Designing a nanobody against RlpA

The target, the endolytic peptidoglycan transglycosylase RlpA: MRSPAPPLALLLVGLALAGCASSRSGHECGRASWYGLDGNRTANGEIANSRGMTAAHPSLPFGTKMRVKNMDNGRTVTVRINDRGPFAKGRVVDVTEAAAMRLGFRDAGVARVCLARS

The starting nanobody: QVQLQESGGGLVQAGGSLRLSCTTSGRISSRLTLSWFRQAPGEEREFVGAIRWSDGNTYYADSVKGRFTISRDNAKNTFYLQMNSLKTEDTAVYYCAASDTNHFSRNTEVYDYWGQGTQVTVSS

Predicted complex (target, then binder):
């Protein structure tokens, strides 16, 4: 699980970007929300099931397993990517309602999370 | 950015019909999901139904299934909520909302764009 360093060190004050490009390139952090409506097909062709441990991600290959950590309470779950989106800025993943319950953010609707491959 | 504007609300007698429109301005993504929500006074927003741009699939809340139909007119950048057999409990402000995602959700935090709402009042 290695990730690339940023290409143009300089440009941007590269140093202060330790938080942006420091060896955490396997991690992606941002907001998560959840979905819970079943029956329609996901982008990989499965039938949406809000009780499963799956998630939508804008670009990761379908079948990728990701560990999702709720940064407010430290809880984690592992989800499998089977759908696409969200594409809104700042949102990195949408998980099933069941995953949100395990992460402790179902009632809030949104949480700050970090993702890592599992 | 997408902007949404609802129209078509009004007063209607129970058993009647009404069609709401949600006009979008800006480009509609091929991955856009549009949902209708409603909110009665003192209550939280309630999911009504949704349509996915990419395949036209729809989903409806149990309380409206069989009475409400969502459709789209791509040439007009407009989505419709046809409401038939209206009941007094359908009285609410109706909102259209959109998210650039492939899934349907009743969680309002999924939706990045919201209209201003249009009032529907069903009298007995």
């Amino acid at each position: 699980m290695r990730s690339p360093a940023p290409p143009l060190a300089l440009l941007l004050v590269g140093l202060a970007l330790a938080g942006c490009a420091s060896s955490r390139s396997g991690h992606e952090c941002g907001r998560a929300s959840w979905y819970g409506l079943d029956g329609n097909r996901t982008a990989n062709g499965e039938i949406a099931n809000s009780r499963g441990m799956t998630a939508a991600h804008p670009s990761l290959p379908f079948g990728t397993k990701m560990r999702v950590k709720n940064m407010d309470n430290g809880r984690t779950v592992t989800v499998r990517i089977n759908d696409r989106g969200p594409f809104a800025k700042g949102r990195v993943v949408d998980v099933t309602e069941a995953a949100a319950m395990r992460l402790g953010f179902r009632d809030a609707g949104v949480a700050r999370v970090c993702l890592a491959r599992s | 950015q997408v902007q949404l504007q609802e129209s078509g609300g009004g007063l209607v007698q129970a058993g009647g019909s009404l069609r709401l429109s949600c006009t979008t301005s800006g480009r509609i993504s091929s991955r856009l999901t549009l949902s209708w929500f409603r909110q009665a006074p003192g209550e939280e927003r309630e999911f009504v139904g949704a349509i996915r741009w990419s395949d036209g699939n729809t989903y409806y809340a149990d309380s409206v299934k069989g009475r409400f139909t969502i459709s789209r007119d791509n040439a007009k950048n407009t989505f419709y909520l046809q409401m038939n057999s209206l009941k007094t409990e359908d009285t609410a402000v109706y909102y259209c909302a959109a998210s650039d995602t492939n899934h349907f959700s009743r969680n309002t935090e999924v939706y990045d764009y919201w209209g201003q709402g249009t009032q529907v009042t069903v009298s007995s």

The site includes a stretch of the target from Ser33 to Ala43, a loop from Asp83 to Arg91, the nearby Asp94, and a patch around Gly109. The nanobody meets it mainly through its third complementarity-determining region, CDR3. Numbering is sequential along each chain, with no antibody scheme, and every substitution is in the nanobody. All structures and outcomes here come from computation, not from laboratory measurement. Each variant is built on the best design so far, called the working design, and compared with it.

Q: Asp100 rests on target Phe87 and pairs with its backbone. Nanobody Arg106 contacts target Trp34 and Gly36, forms a salt bridge with target Glu97, and lies near the target's own Arg106. What do Asp100→Glu and Arg106→Lys do?

A: The modelled interaction gets stronger, and both are kept. Glu100 makes the same contacts, while Lys106 lies against target Trp34 and Leu37 without the salt bridge, still near the like charge. Neither substitution can be credited alone.

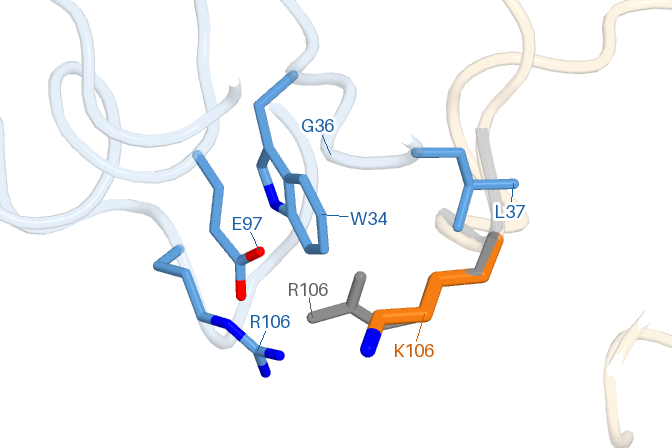
Arg106→Lys, with the old side chain in gray, the new in orange, and target Trp34, Leu37, Glu97 and Arg106 in blue. The close-ups each come from a single predicted structure, whose polar contacts are dashed; the discussion ignores those that don't recur across predictions.

Q: Nanobody Val110 hydrogen-bonds through its backbone to target Arg91. How does Val110→Glu fare?

A: It ranks worse and is dropped. Glutamate adds a hydrogen bond to target Ser33 and a salt bridge to target Arg91, but approaches target Asp94. Repulsion between the acids may outweigh the gains.

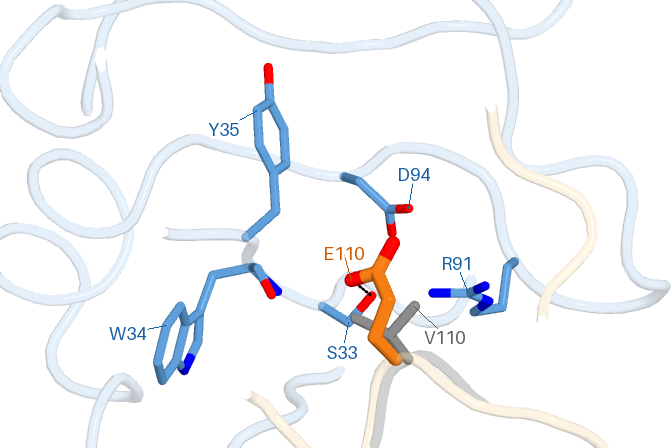
Val110→Glu beside target Ser33, Arg91 and Asp94.

Q: Asn102 hydrogen-bonds to target Asp83 and pairs backbones with target Arg84, while Phe104 lies on target Leu37 and Asn40. What follows from Asn102→Thr with Phe104→Leu?

A: The variant ranks far worse and is discarded. The nanobody adopts a different pose, with Thr102 against target Tyr35, Gly36 and Leu37, and Leu104 without a consistent partner. The original pair probably helps set the orientation.

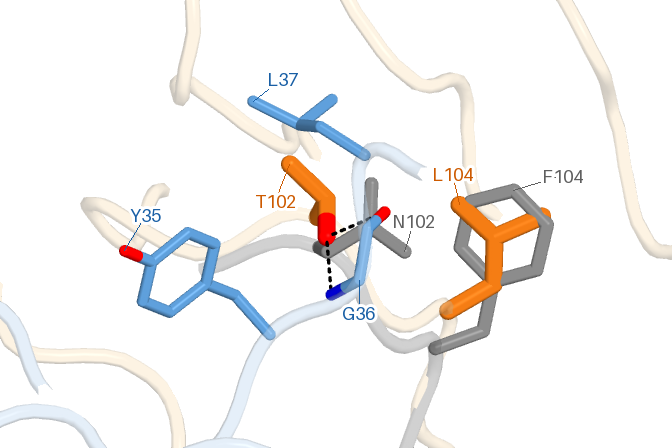
Asn102→Thr and Phe104→Leu near target Tyr35, Gly36 and Leu37, with the old binder laid onto the new pose.

Q: Glu100 sits on target Phe87, and Glu109 on target Gly109 and Val110. What about Glu100→Asp with Glu109→Ala?

A: This variant is predicted to bind more weakly, so the working design stands. Asp100 keeps the same contacts, but Ala109 no longer reaches target Val110. That lost packing is a plausible cause, though the reversal at 100 may contribute.

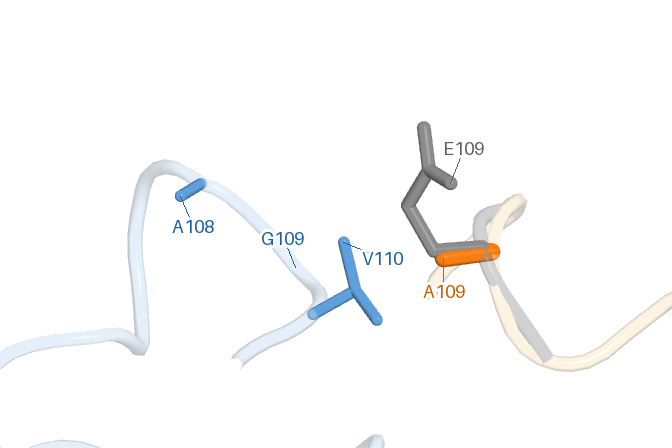
Glu109→Ala beside target Ala108, Gly109 and Val110.

Q: Ser105 hydrogen-bonds to the backbone of target Trp34 and nestles against target Tyr35. The backbone of nanobody Val110 bonds to target Arg91. What happens with Ser105→Phe and Val110→Phe?

A: The pair ranks far worse and is rejected. The model cannot place the nanobody reliably, so there are no contacts to interpret. One or both rings may be too large to fit.

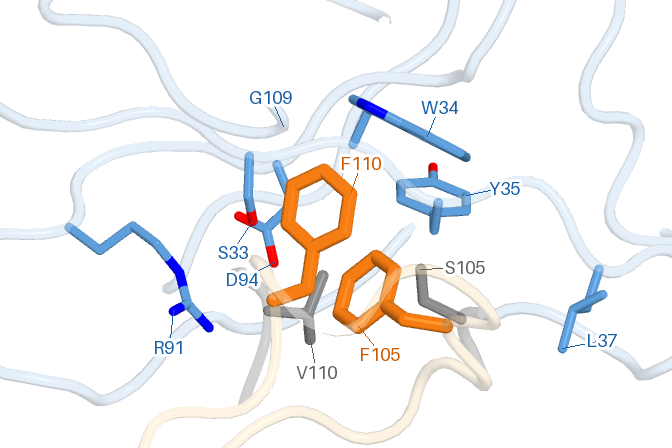
Ser105→Phe and Val110→Phe laid onto the earlier design's pose, near target Trp34, Tyr35 and Arg91.

Q: Tyr59, in CDR2, touches target Leu37, and Ser105 meets target Trp34 and Tyr35. How do Tyr59→Ile and Ser105→Ile fare?

A: The modelled interaction gets much weaker, and neither is kept. Ile59 still reaches target Leu37, but Ile105 loses the hydrogen bond and only grazes the surface. Nanobody Asn107 and Glu109 also stop packing against target Gly109, suggesting that the branched residue at 105 displaces the loop.

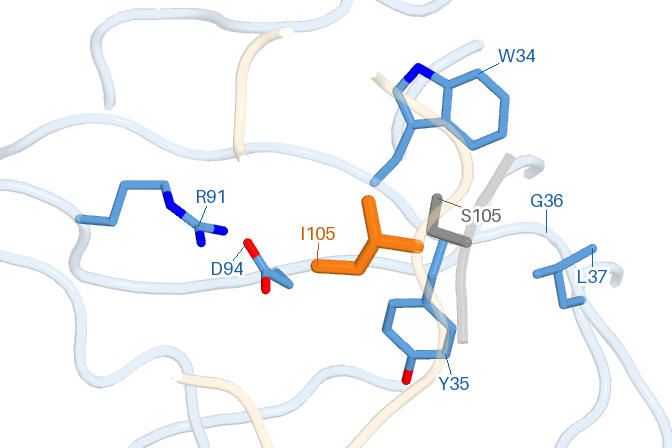
Ser105→Ile beside target Trp34, Tyr35 and Leu37.

Q: Asn102 engages target Asp83 and Arg84. What does Asn102→Thr do by itself?

A: Predicted binding is weaker, so asparagine stays. Thr102 loses both hydrogen bonds and merely brushes target Arg84 and Phe87, probably because its short side chain cannot stand in for the amide. The loss is smaller than when Phe104→Leu accompanies it, implying that Phe104 matters too.

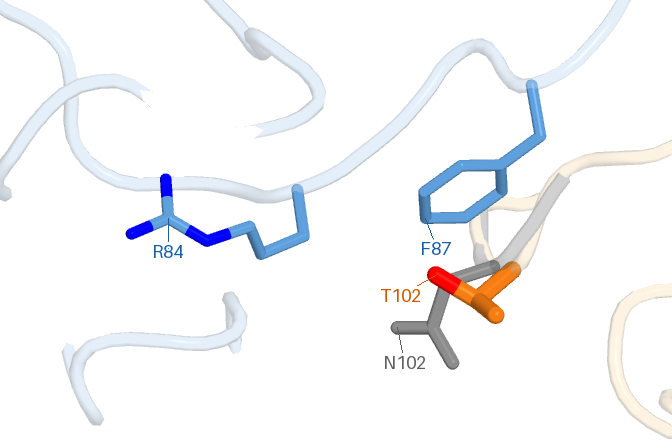
Asn102→Thr near target Arg84 and Phe87, with the old binder laid onto the new pose.

Q: Ser105 bonds to the target backbone at Trp34. What is the effect of Ser105→Arg?

A: It ranks far worse and is dropped. No dependable pose emerges. Here position 105 alone is responsible, and the likely lesson is that a long side chain cannot replace serine even when it can donate hydrogen bonds.

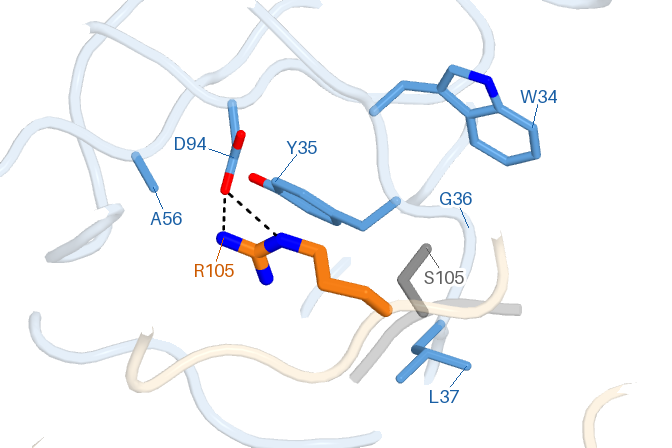
Ser105→Arg among target Trp34, Tyr35, Ala56 and Asp94.

Q: Asn102 meets target Asp83 and Arg84, and Ser105 meets target Trp34 and Tyr35. What comes of Asn102→Pro with Ser105→Met?

A: Much weaker binding is predicted, and both are discarded. Pro102 touches target Arg84 and Phe87, and Met105 touches target Tyr35, but neither forms a hydrogen bond. Nanobody Val110 gains packing against target Arg91, while Asn107 loses target Trp34 and Glu109 loses target Gly109. Nonpolar contact seems a poor exchange for these polar bonds.

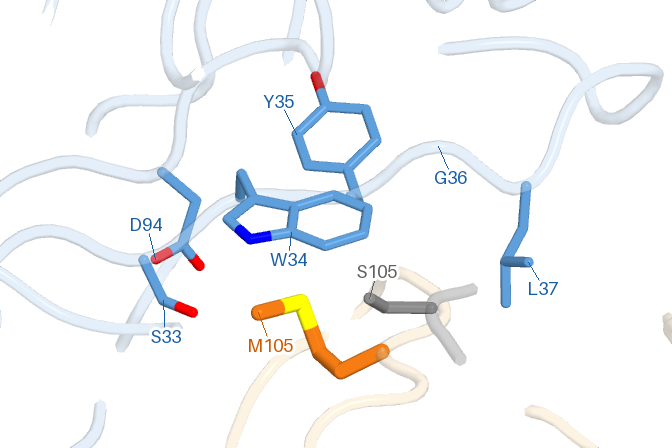
Ser105→Met beside target Trp34, Tyr35 and Asp94.

Q: Asn107 hydrogen-bonds to the backbones of target Trp34 and Gly109, and nanobody Val110 bonds to target Arg91. What do Asn107→Ser and Val110→Ala bring?

A: The modelled interaction weakens sharply, leaving the working design unchanged. Ser107 still touches target Trp34 but makes neither hydrogen bond, whereas Ala110 retains its backbone bond. The likelier cause is the loss of asparagine's bridge between two target segments.

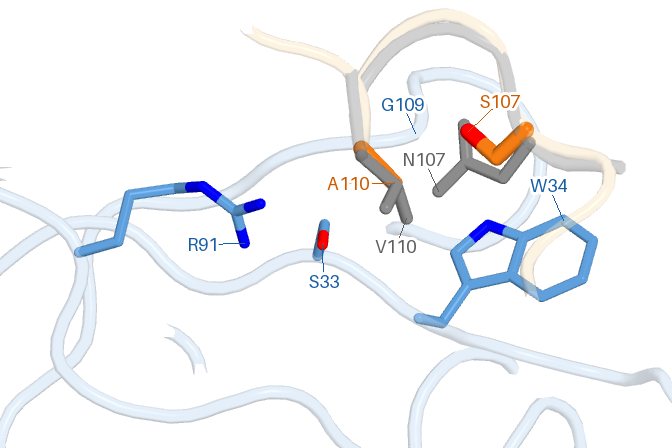
Asn107→Ser and Val110→Ala near target Trp34, Arg91 and Gly109.

Q: Glu100 lies on target Phe87, and Asn102 bonds to target Asp83 and Arg84. How do Glu100→Ile and Asn102→Ile fare?

A: They rank far worse and are set aside. Ile100 preserves the contacts with target Phe87, but Ile102 simply leans on target Arg84. The missing hydrogen bonds at 102 are again the suspect, although a cost at 100 cannot be excluded.

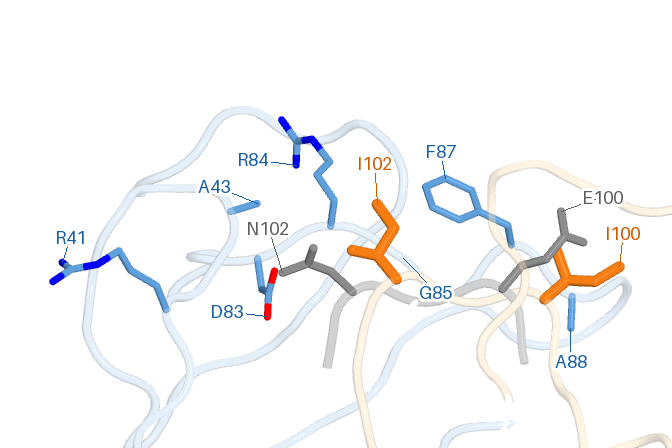
Glu100→Ile and Asn102→Ile near target Asp83, Arg84 and Phe87.

Q: Arg52, in CDR2, makes only glancing contact with target Asn40 and Arg41. What happens with Arg52→Tyr?

A: The variant is predicted to bind far more weakly, so arginine remains. Tyr52 finds no lasting partner, and Asn102 gains some packing against target Arg84. These contacts do not explain so large a loss.

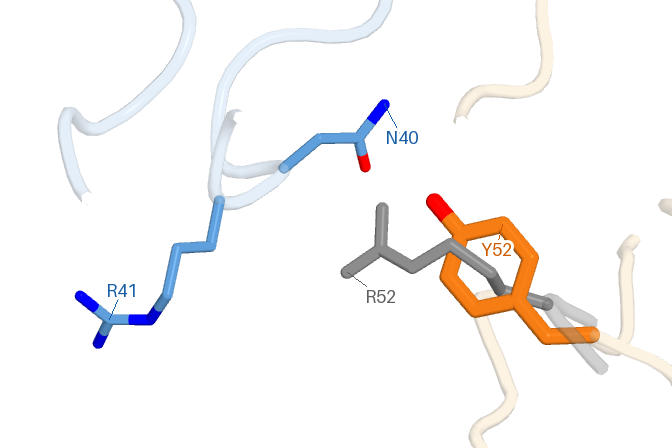
Arg52→Tyr beside target Asn40 and Arg41.

Q: Glu109 rests on target Gly109 and Val110, while the nanobody's own Val110 bonds to target Arg91. What follows from Glu109→Tyr with Val110→Ala?

A: This variant ranks better and becomes the working design. Tyr109 covers target Ala108 as well as the earlier two residues, and Ala110 keeps the backbone bond. A broad ring plausibly suits this small nonpolar patch better than a charge does, though neither substitution is tested alone.

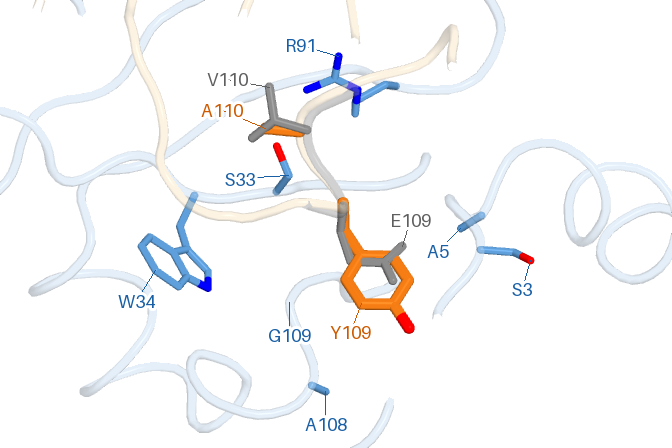
Glu109→Tyr and Val110→Ala near target Arg91, Ala108 and Gly109.

Q: Asn102 still meets target Asp83 and Arg84, and Phe104 still meets target Leu37 and Asn40. What do Asn102→Thr and Phe104→Leu do in this background?

A: The modelled interaction again gets much weaker, and the pair is dropped. Thr102 and nanobody His103 bond to the backbone of target Arg84, but the link from 102 to target Asp83 is gone. Leu104 reaches only target Leu37, and Asn107 loses packing against target Gly109. The new bonds apparently cannot compensate.

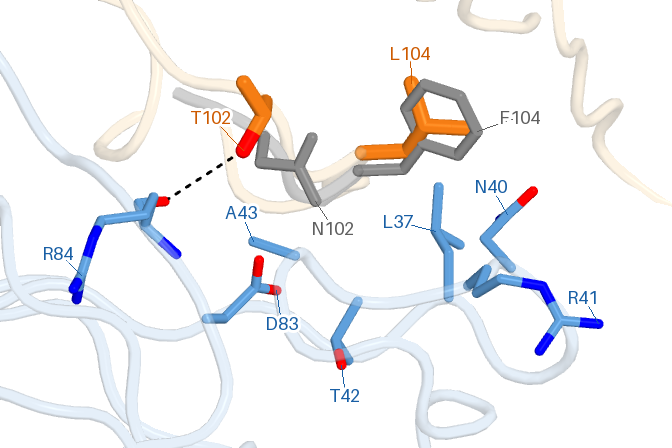
Asn102→Thr and Phe104→Leu among target Leu37, Asn40, Asp83 and Arg84.

Q: Phe104 spans target Leu37 and Asn40, and Tyr109 spans target Ala108 to Val110. What about Phe104→Leu with Tyr109→Glu?

A: The result ranks far worse, so both rings stay. Leu104 loses target Asn40, Glu109 loses target Ala108, and Asn102 no longer packs against target Asp83. Reduced coverage at both substituted positions may contribute.

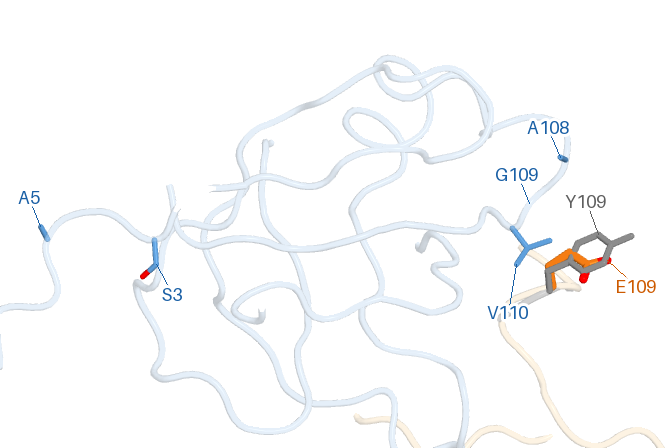
Tyr109→Glu beside target Ala108, Gly109 and Val110.

Q: Asn102 bonds to target Asp83 and Arg84, and the backbone of Ala110 to target Arg91. How do Asn102→Thr and Ala110→Glu fare?

A: Predicted binding is much weaker, and neither is carried forward. Thr102 scarcely reaches target Arg84. Glu110 bonds to target Ser33 and Arg91 but presses against target Asp94. Elsewhere, Tyr59 gains a bond to target Asp38, while Ser99 loses one to target Arg91 and Asn107 loses packing against target Gly109. The drawbacks seen separately at 102 and 110 probably add up.

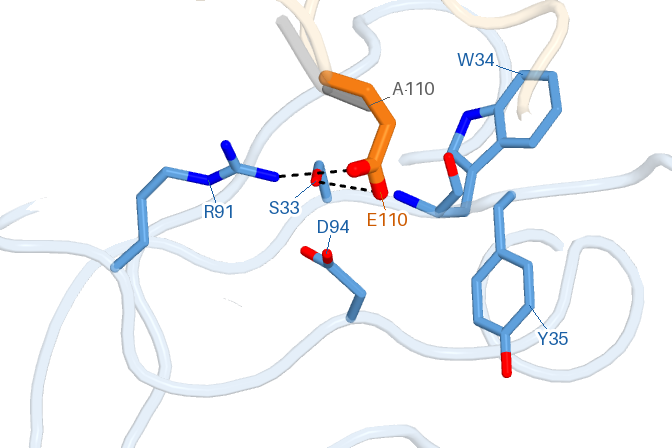
Ala110→Glu beside target Ser33, Trp34, Arg91 and Asp94.

Q: Lys106 lies against target Trp34 and Leu37, close to target Arg106. What does Lys106→Asp do?

A: The variant is predicted to bind more tightly and becomes the working design. Asp106 touches only target Leu37, and the pairing of positive charges disappears. Nanobody Thr101 gains contact with target Pro86, while Ser99 loses its bond to target Arg91. No new salt bridge forms, so relief of repulsion is the likely benefit.

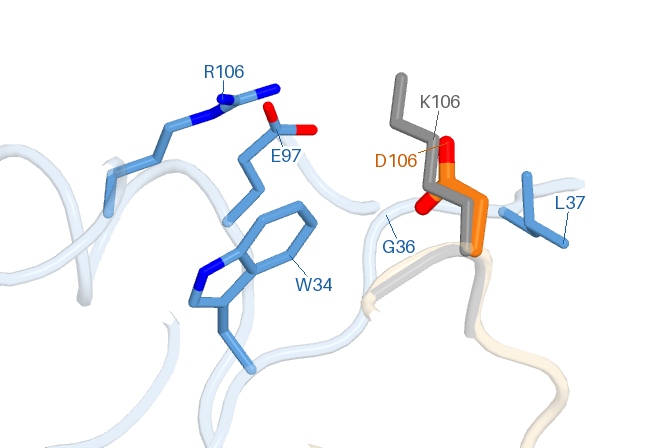
Lys106→Asp near target Trp34, Leu37, Glu97 and Arg106.

Q: Asp112 forms a salt bridge with target Arg91. What is the effect of Asp112→Met?

A: The modelled interaction gets weaker, and aspartate is retained. Met112 settles on target Ala88 without the salt bridge. The backbone bond to target Arg91 passes from Ala110 to Tyr109, and Asp106 gains a bond to target Gly36, but Thr101 loses target Pro86 and Phe104 loses target Leu37. The charge pair may help hold the loop in position.

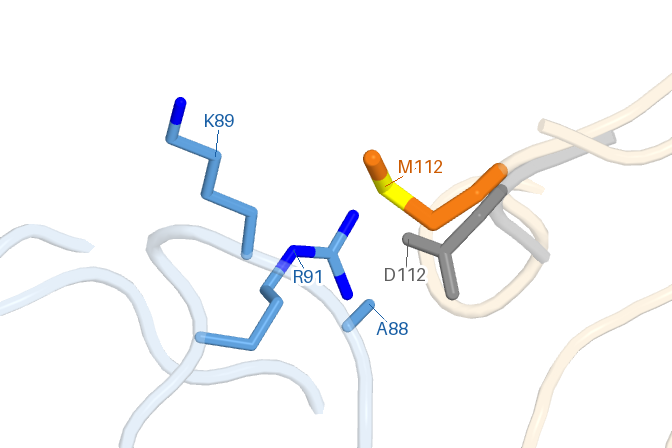
Asp112→Met beside target Ala88, Lys89 and Arg91.

The best design overall carries Asp100→Glu, Arg106→Asp, Glu109→Tyr and Val110→Ala. It ranks far better than the start, and its interface is predicted with confidence.

Its sequence: QVQLQESGGGLVQAGGSLRLSCTTSGRISSRLTLSWFRQAPGEEREFVGAIRWSDGNTYYADSVKGRFTISRDNAKNTFYLQMNSLKTEDTAVYYCAASETNHFSDNTYAYDYWGQGTQVTVSS

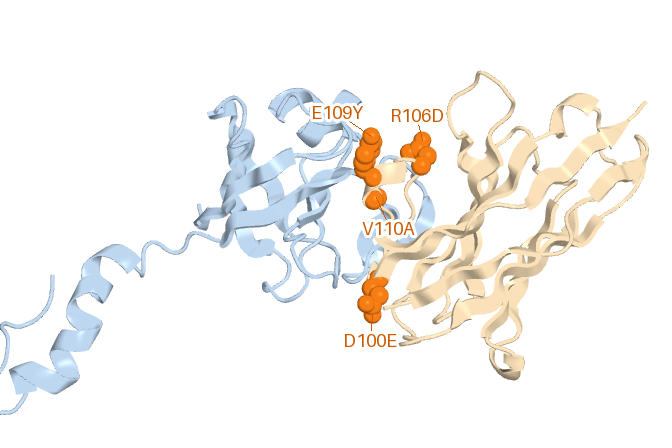
The final complex, with the target in pale blue, the nanobody in pale orange, and side chains that differ from the start as orange spheres.

Against this target, the predictions favor a CDR3 anchored by compact polar side chains. Asn102 bonds to target Asp83 and the backbones of target Arg41 and Arg84, Ser105 bonds to the backbone of target Trp34, and Asn107 links target Trp34 and Gly109. Rings supply packing around them: Phe104 on target Leu37 and Asn40, Tyr109 on target Ala108 to Val110, and His103, which is never varied, on target Tyr35 and Asp94. Position 100 holds target Phe87 with every side chain tried.

The predictions also favor charges that suit their surroundings, with aspartate at 106 where a positive residue would meet target Arg106, aspartate at 112 opposite target Arg91, and a small neutral residue at 110. They argue against bulk at 105, replacing either anchoring asparagine, leucine at 104, an acid at 110 beside target Asp94, and exchanging Arg52 for tyrosine, however light its contacts appear.